Side-chain replacements in a minibinder against a chemoreceptor zinc-binding domain-containing protein

The target, from a Rhodobacterales chemoreceptor zinc-binding domain-containing protein: MPHADQDWSLLDELELARSALDRWQSLHLEMALRLRRGQRSGLKLLPREDESQCRMGRCLAELRRRHPGDPWVAELCQLHEDFHAFAHATQRMIAAGEAEAALAALTGLEFEGRRGALTERICALIARAA

The starting minibinder, 63 residues long: LRKIVEWLIRVARRNPRRAISAAGLIVRHFKGRRARRLKRLIRKALSNLSPEDLAQLERELRR

The site was largely helical. One stretch of the target presented Trp8 and Leu16 among the acidic Asp5, Asp12 and Glu15, and another presented the mostly nonpolar Cys123, Ala124, Ile126, Ala127 and Ala130. The binder met them with its first two helices and the loop residue Phe30. Every structure and binding outcome described here came from computational prediction rather than measurement. Each mutant was made from, and compared with, the best design so far, called the parent sequence.

The first mutant combined K3R and L25H, and predicted binding was essentially unchanged. In the binder's first helix, Arg3 still lay against target Trp8 but lacked the lysine's salt bridge to Asp5. In the second, His25 kept the leucine's contact with target Cys123, reached Thr119 and hydrogen-bonded to Glu120, which also gained a hydrogen bond from binder His29. Gains and losses may have cancelled, and neither replacement was kept.

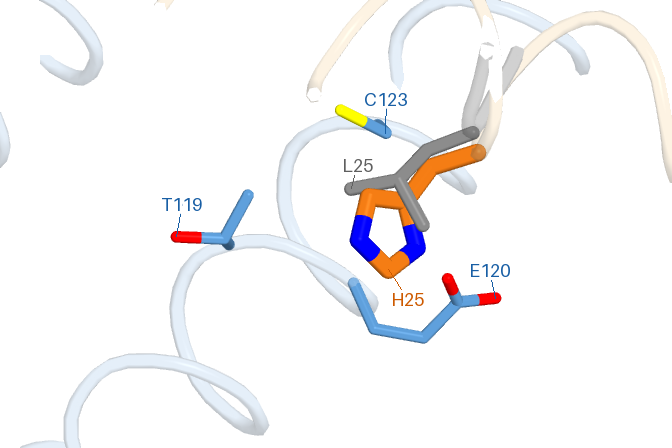
L25H, with the old side chain in gray, the new one in orange and target Thr119, Glu120 and Cys123 in blue. Only one of the repeated predictions is pictured each time, with dashes for its possible hydrogen bonds; only those that persist from model to model count as bonds in the text.

With L25K and H29P together, predicted binding was reduced. Binder Leu25 had touched target Cys123, and His29 had rested on target Ala124 and Ala127, but the mutant could not be placed reliably. Proline lacks the backbone hydrogen that helices use for bonding and may have disturbed the second helix, although its effect was not isolated.

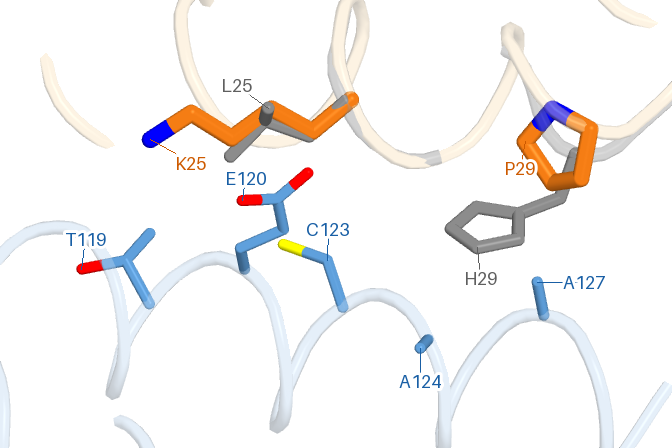
L25K and H29P overlaid on the parent's pose, with target Thr119, Glu120, Cys123, Ala124 and Ala127.

The single replacement I26K was expected to reduce affinity. Ile26, in the binder's second helix, had nestled against target Cys123, Ile126 and Ala127. No dependable arrangement emerged for lysine, plausibly because burying a charge against this nonpolar patch is costly.

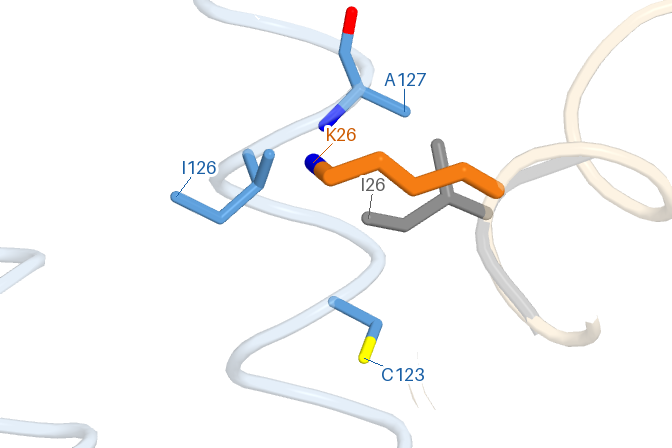
I26K overlaid on the parent's pose, with target Cys123, Ile126 and Ala127.

Pairing W7G with I26Y reduced predicted binding. Trp7, in the binder's first helix, had contacted target Trp8, Glu15 and Ile126 and hydrogen-bonded to Asp12. Glycine removed that side chain, while tyrosine added bulk at position 26. The mutant's placement was uncertain, and either change could have been responsible.

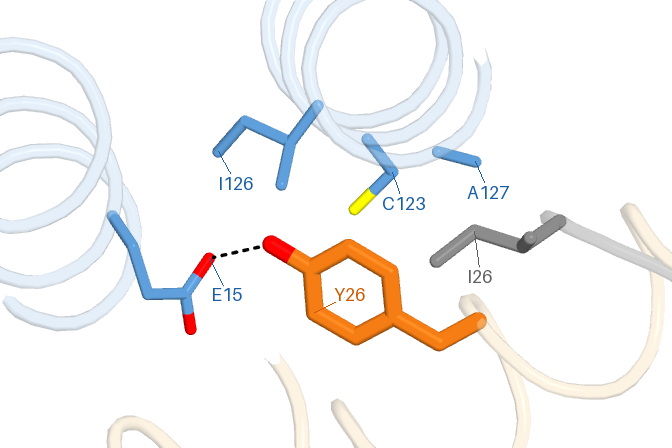
I26Y with target Glu15, Cys123, Ile126 and Ala127.

A mutant carrying W7V and I26W also had reduced predicted binding and gave no trustworthy model of the complex. Valine has neither the reach nor the hydrogen-bond donor of the tryptophan side chain, and a large ring at binder position 26 may have fitted poorly where isoleucine had sat. Keeping both positions hydrophobic was apparently not enough.

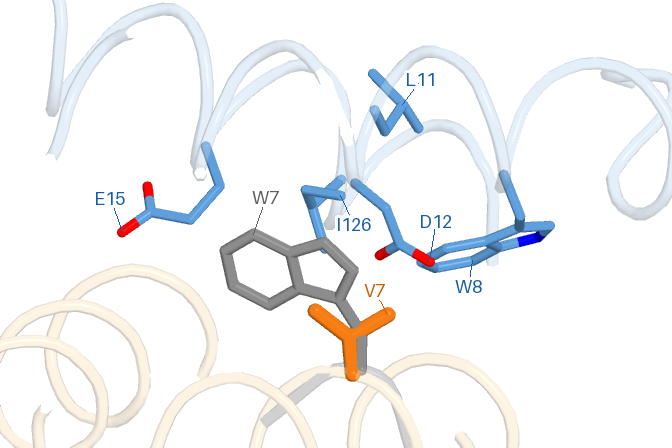
W7V overlaid on the parent's pose, with target Trp8, Leu11, Asp12, Glu15 and Ile126.

The combination of I26E and H29F was expected to reduce affinity. Its contacts could not be assigned with confidence. Glutamate, like lysine earlier, would bring a charge to the nonpolar patch around target Ile126, though phenylalanine at binder position 29 may also have contributed.

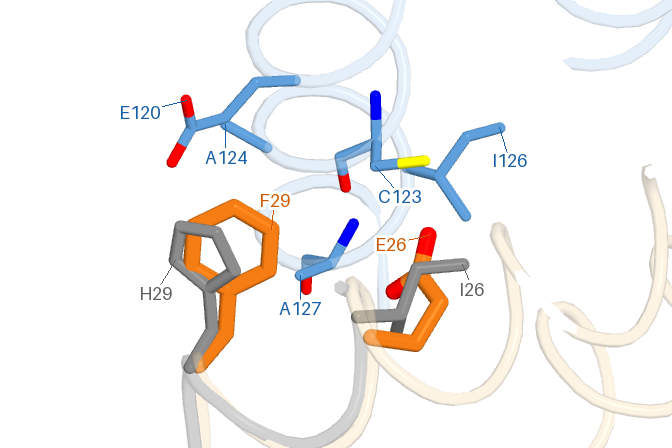
I26E and H29F overlaid on the parent's pose, with target Glu120, Cys123, Ala124, Ile126 and Ala127.

L25Y left predicted binding about the same. Where leucine had touched only target Cys123, tyrosine also spread over Thr119 and Glu120. A wider footprint thus brought no evident benefit, and the starting design remained the parent sequence.

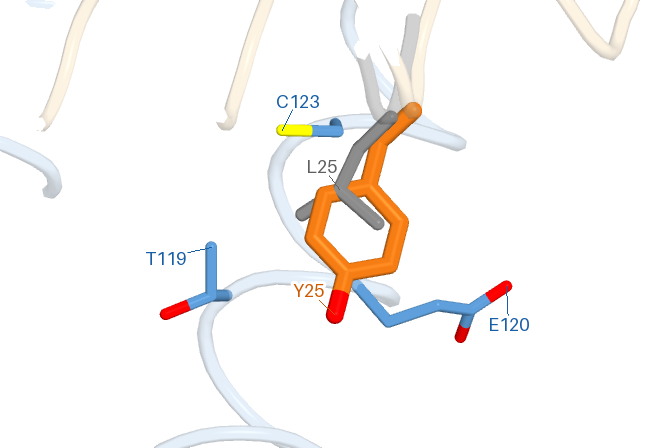
L25Y with target Thr119, Glu120 and Cys123.

With H29R, predicted binding was improved. Arginine preserved the histidine's packing against target Ala124 and Ala127 and added a salt bridge to Glu120. Its long stem and charged tip probably suited a nonpolar surface bordered by an acid, despite the nearby positive charge of target Arg121. This mutant became the parent sequence.

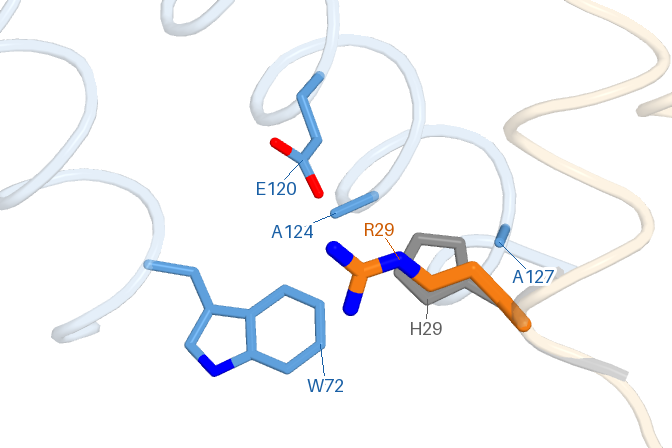
H29R with target Trp72, Glu120, Ala124 and Ala127.

W7F was expected to reduce affinity, and the mutant had no well-defined position on the target. Phenylalanine is aromatic, but it is smaller than tryptophan and cannot supply a side-chain hydrogen bond to target Asp12. Either difference could have mattered.

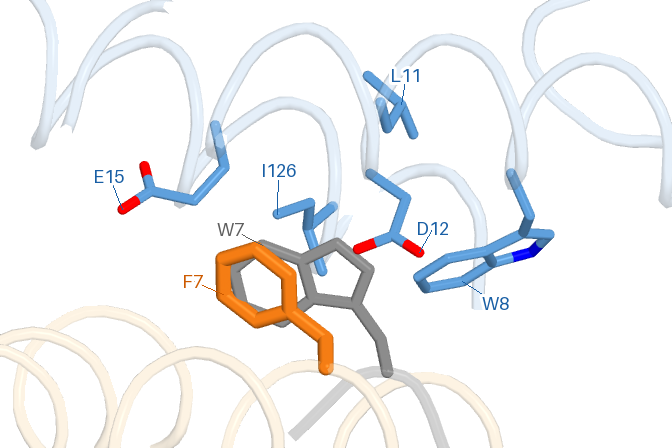
W7F with target Trp8, Leu11, Asp12, Glu15 and Ile126.

V11R, in the binder's first helix, reduced predicted binding. Valine had only grazed target Glu15, and although arginine could in principle pair with that acid, no reliable complex was obtained. The long side chain may have lacked room, but the contacts did not establish a cause.

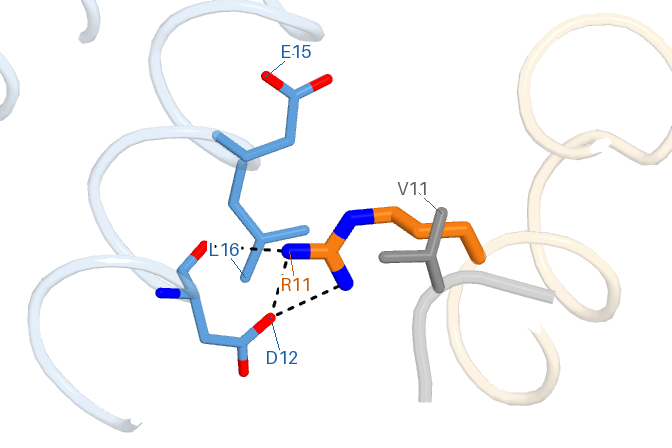
V11R with target Asp12, Glu15 and Leu16.

I4V, near the start of the same helix, was expected to enhance affinity. Isoleucine and valine both lay against target Ile126 and Ala130, so the contacts did not explain the gain. A side chain shorter by one carbon may simply have fitted more comfortably. I4V joined H29R in the parent sequence.

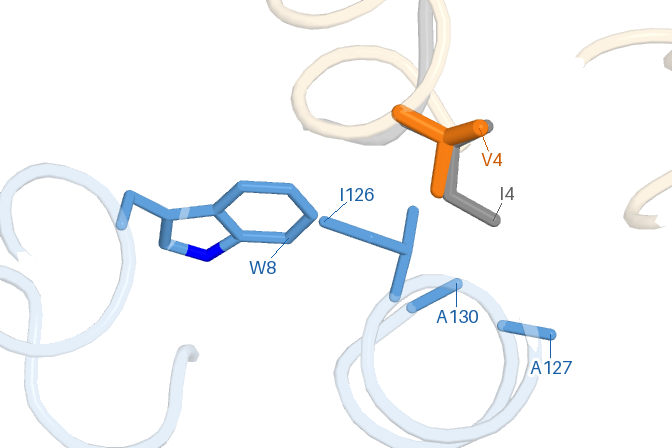
I4V with target Trp8, Ile126, Ala127 and Ala130.

For K3F, predicted binding was greatly reduced. Lysine had leaned on target Trp8 and formed a salt bridge with Asp5, whereas the mutant could not be positioned with confidence. The bridge alone seemed an insufficient explanation, since the earlier mutant containing K3R had lost it without a net penalty. Binder position 3 may instead favor a flexible, positively charged side chain over a rigid nonpolar ring.

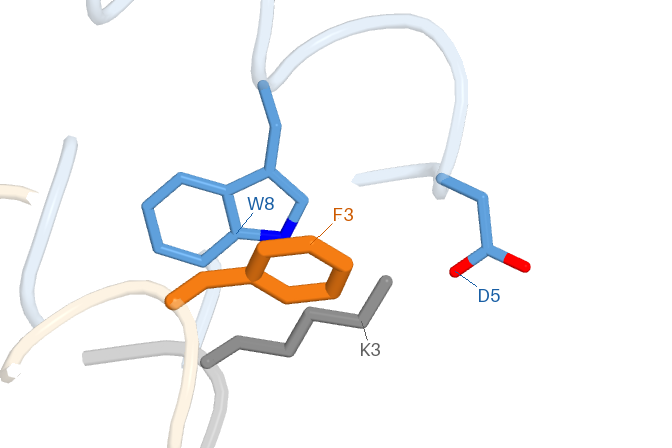
K3F with target Asp5 and Trp8.

S21Y, in the binder's second helix, made no appreciable difference to predicted binding. Serine had lacked a consistent partner, and tyrosine reached target Thr119. As with L25Y, extending a ring onto this threonine seemed to add little, and the replacement was not carried forward.

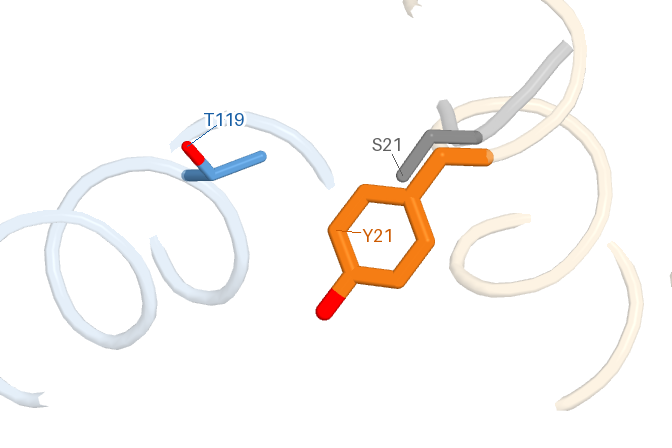
S21Y with target Thr119.

L25Q improved predicted binding. Glutamine touched target Cys123 just as leucine had, while elsewhere binder Arg18 gained contact with target Thr119. A flexible, neutral polar side chain may have suited this spot better than leucine or the rings tried earlier, though its own contacts offered no clear reason. The parent sequence now carried I4V, L25Q and H29R.

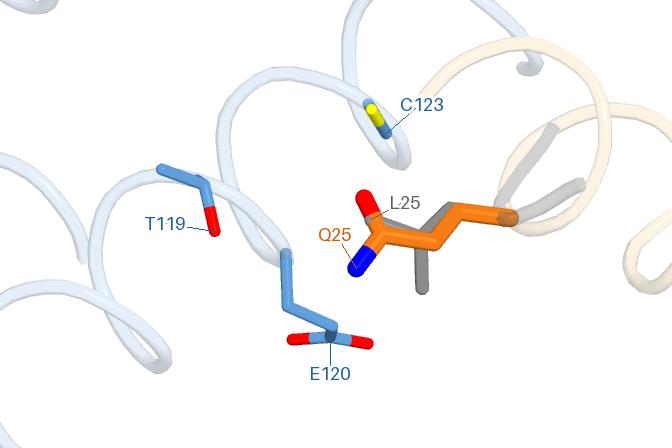
L25Q with target Thr119, Glu120 and Cys123.

W7F was tried on this updated parent sequence, and predicted binding was again reduced. This time the contacts could be read: phenylalanine still met target Trp8, Glu15 and Ile126, but the hydrogen bond to Asp12 was gone. Binder Val4 also lost touch with target Ile126, and binder Arg18 left target Thr119 and switched its salt bridge from Glu15 to Asp22. Tryptophan therefore appeared to provide a polar anchor and to help seat the rest of the interface, and it was retained.

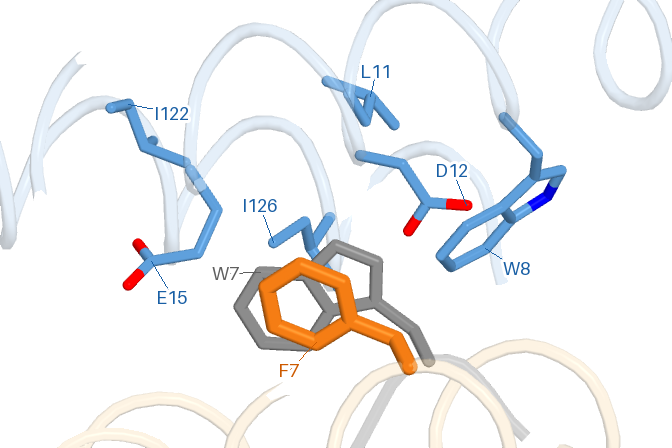
W7F with target Trp8, Leu11, Asp12, Glu15, Ile122 and Ile126.

Together, R18S and A22M in the binder's second helix were expected to enhance affinity. Binder Arg18 had formed a salt bridge with target Glu15 and touched Thr119, but it had also pressed against the target's own Arg18, bringing like charges together. Serine hydrogen-bonded to that target arginine instead. Binder Ala22 had only brushed target Cys123, whereas methionine lay across Glu15, Arg18, Thr119 and Cys123. Binder Trp7 also gained contact with target Ile122. Relief of repulsion and fuller packing were both plausible causes, but neither replacement was tested alone. Both were kept.

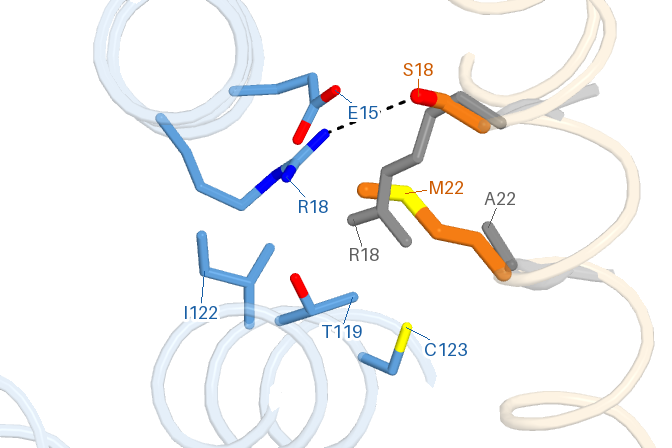
R18S and A22M with target Glu15, Arg18, Thr119, Ile122 and Cys123.

The best design overall carried I4V, R18S, A22M, L25Q and H29R. Its predicted binding was greatly improved over the start, and its interface was modelled with confidence.

Its sequence was: LRKVVEWLIRVARRNPRSAISMAGQIVRRFKGRRARRLKRLIRKALSNLSPEDLAQLERELRR

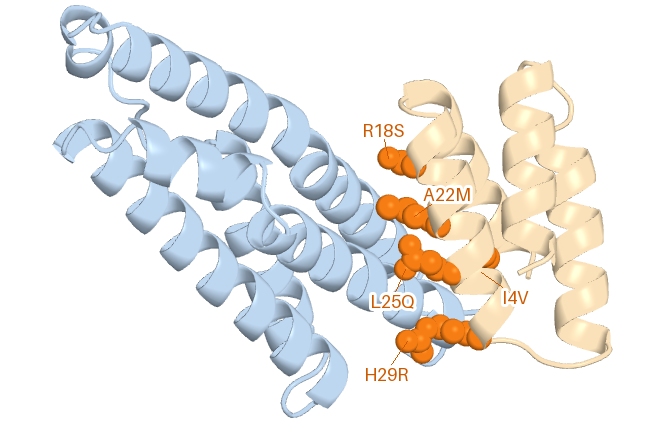
The whole final complex, with the target in pale blue, the binder in pale orange and side chains that differ from the start as orange spheres.

For this target, the predictions favored a binder built around Trp7 and Ile26. Tryptophan spanned target Trp8, Glu15, Ile122 and Ile126 while hydrogen-bonding to Asp12, and isoleucine covered the patch formed by target Cys123, Ile126 and Ala127. Around them, the preferred binder residues were a compact valine at position 4, a neutral polar glutamine at 25 and an arginine at 29 that reached target Glu120. A small hydrogen-bonding serine at 18 was favored in combination with a longer, nonpolar methionine at 22. Binder Arg10, Arg14 and Phe30 also contacted the target, but were never varied.

The predictions argued against shrinking binder Trp7, even to phenylalanine, and against a charge at position 26, arginine in place of Val11 and especially phenylalanine in place of Lys3. Large rings at 26 and proline or phenylalanine at 29 were also suspect, though they appeared only in double mutants. Tyrosine at 21 or 25 touched more of the target without improving predicted binding.